User: The target is a bacterial sulfatase-modifying factor enzyme domain-containing protein.

Target sequence: MIIFAKDSLRASVEAATGGKTTVLYDDKGYPSYMTVIPKFNVEDIDAGLGTGVHPAFVVGGVEKSEFFFGQYPAIVKDGRALSLPGVDPATSIDFDNARAACVNKGAGWHMLSNWEWAAVALWCIKNGFEPRGNTYYGRHHDQVHERGRRQDGIAPGTASGTARTLTGSGPASWRHDNTLAGVSDMVGDNWKWVDGMKFVNGAIYMPNDNNFNADEADWVAQGVQASEDGAGVYKLGALADTLPAVGSKSVALWKSILTTTAYDALSSATKLRMQQALIDPFFADDPLGAFYFDVDGERVPLRGGHWNATSDAGLGSLYLHNGRSSVSPYVGFFPAFIA

Starting minibinder: MSREELEKLAEEMLEIMRKNPDMKKNMKFVFKKAKETGDLEEMRKGLNRVAIFFLMNLDEESQEIVEKHMAVGHGSQHEEYAQILKKAIEEDDK

Reply: Every structure and binding effect discussed here is predicted, not measured.

User: Could you tell me whether D22W+F54M+L55D+M56K improves this binder's affinity?

Reply: No, predicted affinity drops sharply. In the starting binder, loop residue M56 nestles among target W191, L302, Y319 and Y330, while L55 and F54 on helix 3 meet target Y330 and S248, respectively. The mutant cannot be placed reliably. Burying charges against largely nonpolar side chains is a plausible cause, though no replacement is tested alone.

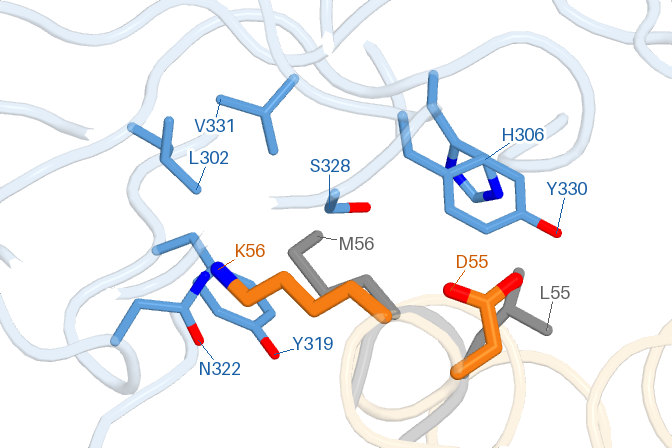
M56K and L55D are overlaid on the earlier pose near target L302, H306 and Y330, with old side chains gray, new ones orange and target residues blue. Dashes in these pictures mark polar contacts in a single prediction; the text counts only contacts that most of the models share.

User: Explain briefly how F53D+E67F changes binding.

Reply: It severely erodes predicted binding. Binder F53, on helix 3, lies against target Y292, F293 and Y319, and E67, on helix 4, hydrogen-bonds to target Y330. No dependable complex emerges, perhaps because aspartate suits that aromatic patch poorly and phenylalanine cannot supply the hydrogen bond.

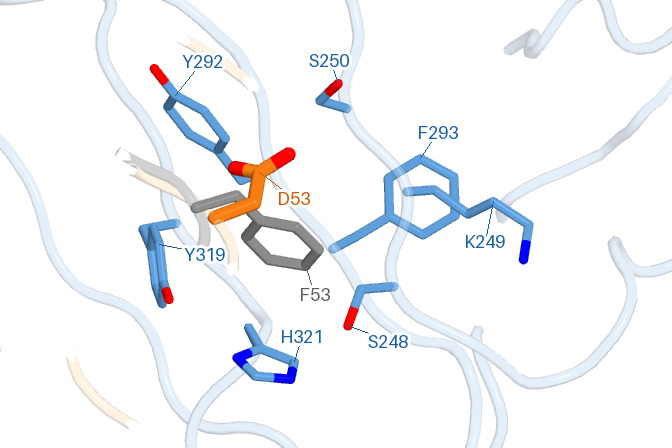
F53D is overlaid on the earlier pose beside target Y292, F293 and Y319.

User: If L55Q+M56W were built, would it beat the running best?

Reply: Probably not; it is predicted to fall far short. Binder L55 normally rests on target H306 and Y330, beside the pocket holding M56. The mutant's contacts are uncertain, but glutamine may be too polar, or tryptophan too bulky.

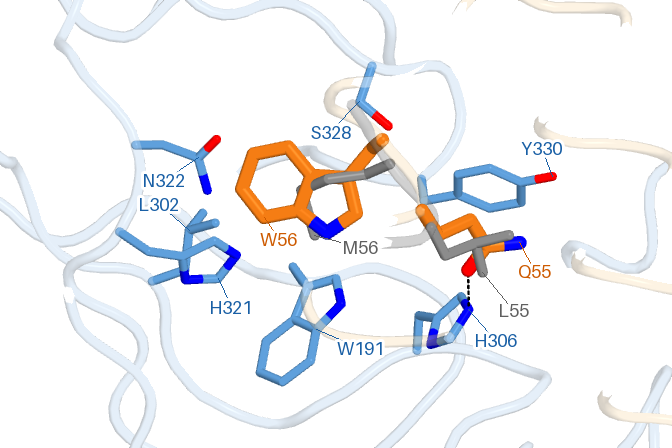
M56W and L55Q appear with target W191, H306 and Y330.

User: Is L55Y+M56L a gain-of-affinity mutant?

Reply: No, it greatly reduces predicted affinity, leaving no trustworthy pose. Staying largely hydrophobic is apparently insufficient here. Branched leucine may not reach where flexible methionine does, or tyrosine may crowd target H306 and Y330.

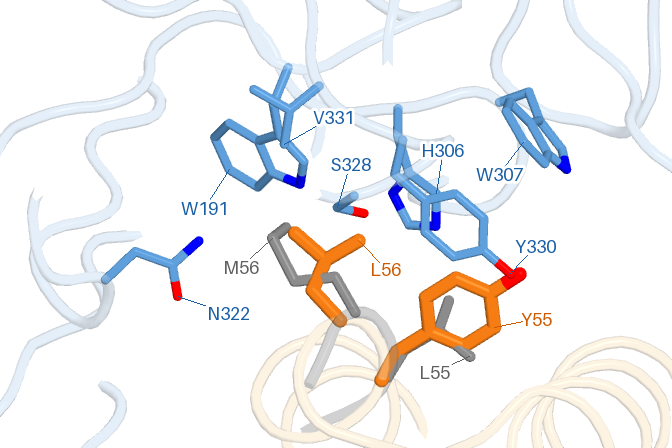
M56L and L55Y are overlaid on the earlier pose near target W191, H306 and Y330.

User: I'm curious whether K45L+N48R+I52L+F53L holds the target more firmly.

Reply: Yes, more firmly in the prediction, making it the running best. All four replacements lie on helix 3. Binder R48 keeps asparagine's hydrogen bond to target T310 and also reaches the N308 backbone. Binder L52 trades target H306 for W191, while L53 gives up F293 and Y319 but retains Y292 and gains a backbone hydrogen bond with H321. Binder L45 only grazes the target. Arginine's reach may help, but the credit cannot be divided.

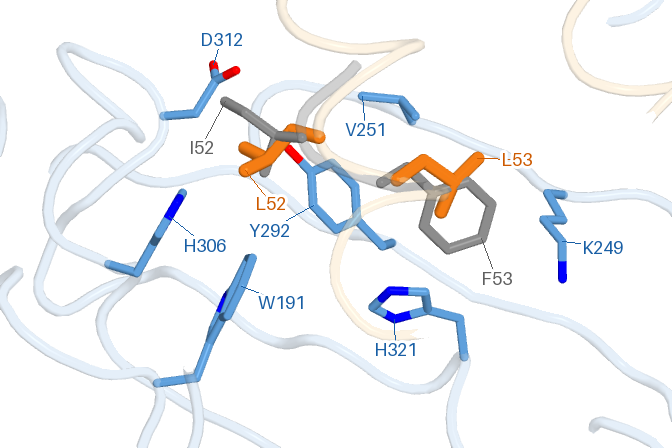
F53L and I52L appear with target W191, Y292 and H321.

User: Can you tell me whether R48I+L53F improves affinity?

Reply: No, predicted affinity drops steeply, and the binder's placement becomes uncertain. Isoleucine cannot reproduce arginine's side-chain hydrogen bonds to target N308 and T310. Since the starting binder accommodates F53, losing R48 seems the likelier cause.

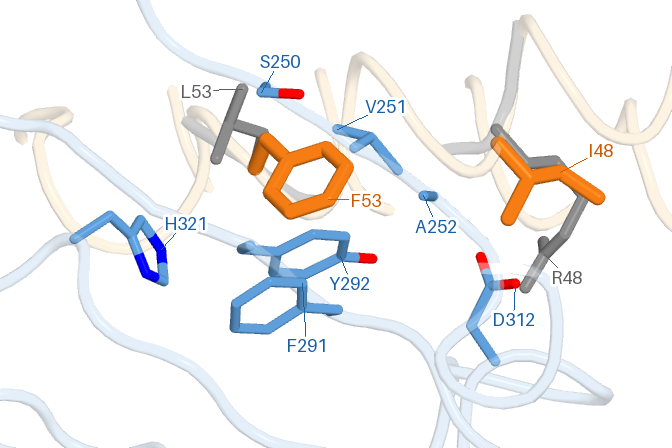
L53F and R48I are overlaid on the earlier pose with target Y292, D312 and H321.

User: How does K25R+G73L change binding?

Reply: It boosts predicted binding, and both replacements carry forward. Neither binder position, 25 on helix 2 or 73 on helix 4, touches the target consistently before or after. Elsewhere, target N308 gains a hydrogen bond to binder R48 and loses those to E67. These contacts do not clearly explain the gain.

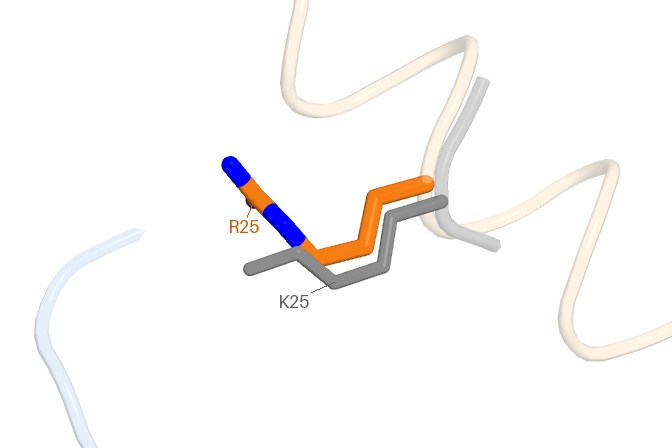
K25R is shown with no target residue near enough to draw.

User: Assuming R48A+L55Y were built, would it beat the running best?

Reply: Probably not; it is expected to fall well short, with no reliable docking. Alanine removes the side chain bonding to target N308 and T310, while tyrosine enlarges the one resting on Y330. Both mutants containing L55Y fare badly, but neither isolates it.

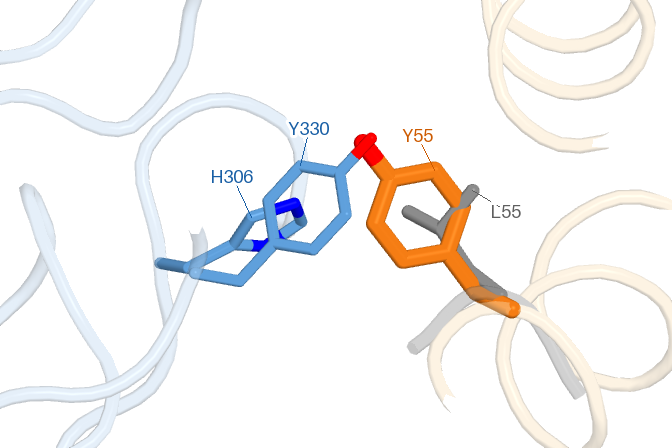
L55Y is overlaid on the earlier pose beside target H306 and Y330.

User: Does D22E+E42D+L45F+R49Q bring a gain in affinity?

Reply: No, it reduces computed affinity drastically, and the complex is unresolved. Binder D22, E42 and L45 make little or no contact. R49, on helix 3, lies along target S250, A252 and Y292 and forms a salt bridge with D312. Neutral glutamine cannot preserve that charge pairing, making it the main suspect.

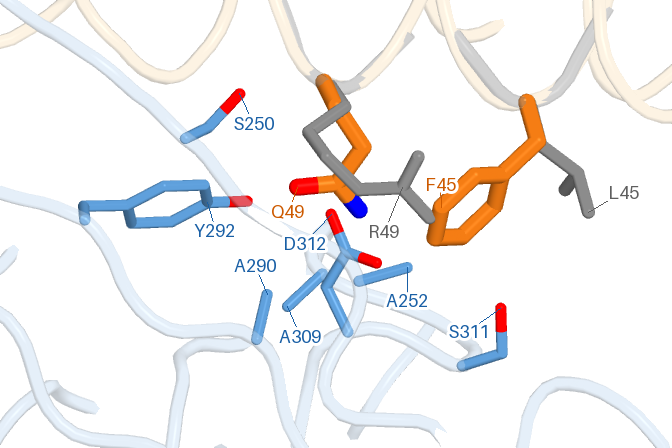
R49Q and L45F are overlaid on the earlier pose near target Y292, S311 and D312.

User: I wonder whether L52I+E79Q leaves the target bound more firmly.

Reply: Yes, more firmly as modelled, and this becomes the running best. Restoring binder I52 regains target H306, keeps Y292 and A309, and loses D312. Nearby, binder L53 switches its backbone hydrogen bond from target H321 to Y319, and binder M56 regains target Y330. Q79, on binder helix 5, makes no lasting contact. Isoleucine's shape may fit better, although removing the E79 charge could also matter.

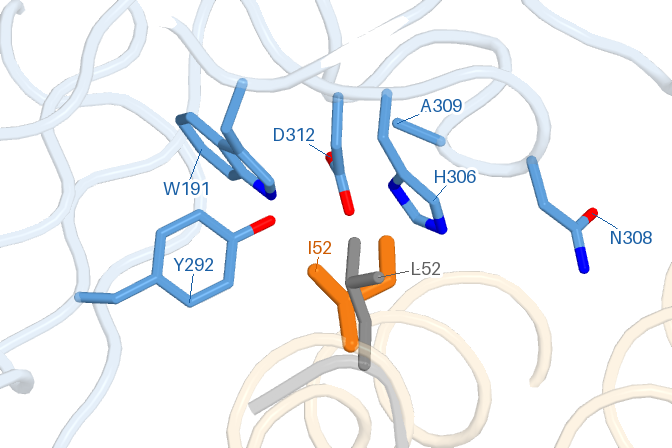
L52I appears with target Y292, H306 and A309.

User: Could you say whether M70K+A71V improves affinity?

Reply: No, predicted affinity drops heavily. On binder helix 4, M70 leans on target N308, and A71 brushes target Y136 and A159. The mutant has no convincing pose, so an unwelcome charge at 70 or crowding at 71 remains conjecture. Valine also favors helices less than alanine does.

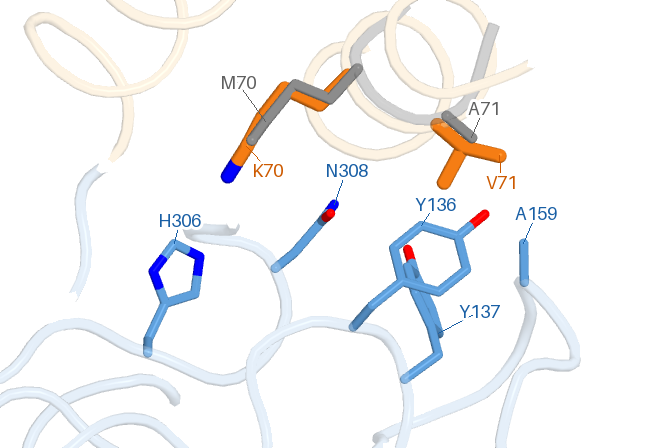
A71V and M70K appear with target Y136, A159 and N308.

User: Explain briefly what R48Y+R49K+L53I+L55F does to binding.

Reply: It erodes predicted binding greatly. These helix 3 positions engage target T310, D312, Y292 and Y330, respectively, and their new contacts cannot be established. Lysine keeps the charge and isoleucine and phenylalanine stay nonpolar, so shape may matter, but losing R48 could by itself account for the result.

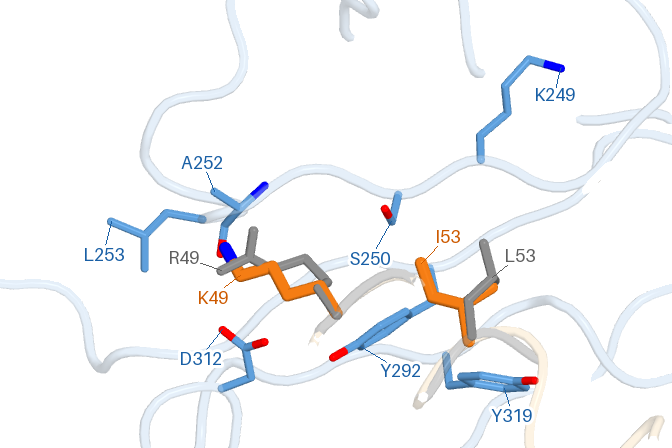
L53I and R49K are overlaid on the earlier pose near target Y292, D312 and Y319.

User: Would N26S+M56F, if built, beat the running best?

Reply: Probably not; it is predicted to fall short. Binder F56 still occupies the pocket formed by target W191, L302, Y319 and Y330, exchanging S328 for V331. On binder helix 2, the shorter S26 loses asparagine's hydrogen bond to the target S248 backbone, and binder D22 loses its hold there too. The cost may come from that loosened edge, the rigid ring, or both.

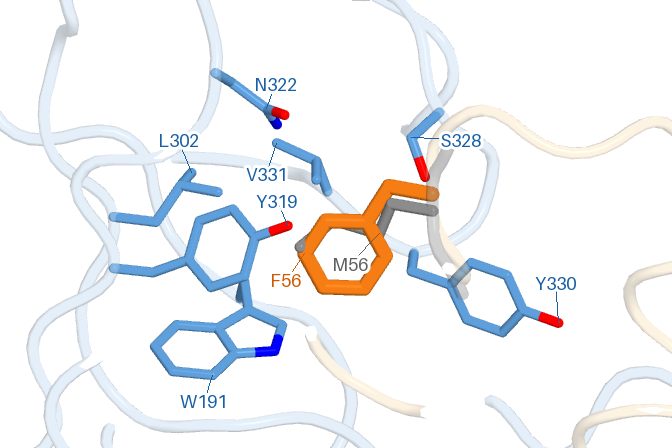
M56F appears among target W191, L302, Y319 and Y330.

User: Is L45Y+N57Y a gain-of-affinity mutant?

Reply: No, it reduces predicted affinity substantially. Binder loop residue N57 hydrogen-bonds to target H321 and N322. Tyrosine instead bonds to target R299 and the H321 backbone, while binder position 45 stays peripheral. Binder D22 also loses target G247 and S248. The larger ring may shift the binder enough to outweigh its new contacts.

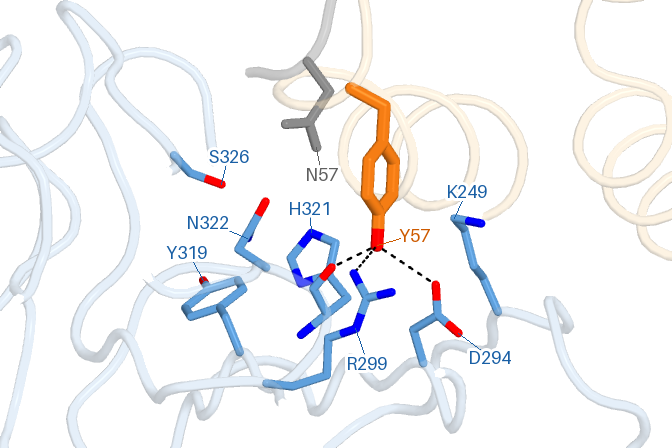
N57Y appears with target R299, H321 and N322.

User: Which design is best overall?

Reply: The starting binder with K25R+K45L+N48R+F53L+G73L+E79Q, position 52 having returned to isoleucine. It is predicted to bind far better than the start, with a confidently modelled interface.

Final sequence: MSREELEKLAEEMLEIMRKNPDMKRNMKFVFKKAKETGDLEEMRLGLRRVAILFLMNLDEESQEIVEKHMAVLHGSQHQEYAQILKKAIEEDDK

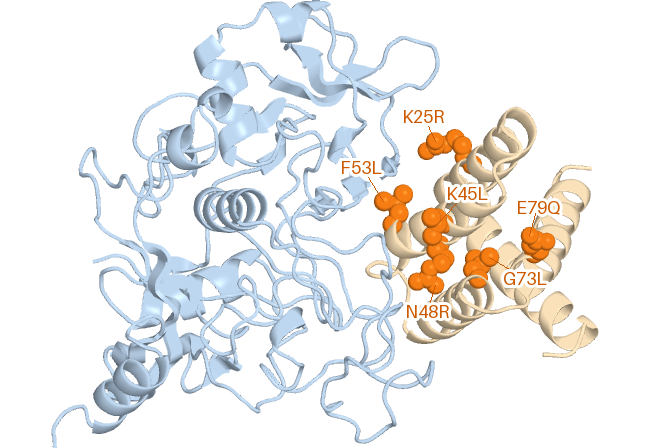
The final complex shows the target in pale blue and the binder in pale orange, with side chains that differ from the start as orange spheres.

User: What does this target want from a binder?

Reply: The predictions favor a nonpolar center on helix 3 and the following loop: I52 and L53 against target Y292, L55 against target H306 and Y330, and flexible M56 in the pocket lined by target W191, L302 and Y319.

Around it, they favor polar anchors: long R48 bonding to target N308 and T310, positive R49 pairing with target D312, and compact N57 bonding to target H321 and N322. In the final model, binder D22, R25 and N26 also bond to the target S248 backbone, while helix 4 sets E67 against target Y330 and M70 against target N308.

The predictions discourage putting charges in the nonpolar center, enlarging binder positions 55 to 57, or giving up R48 or R49. Because every mutant combines replacements, each single-position preference remains an inference.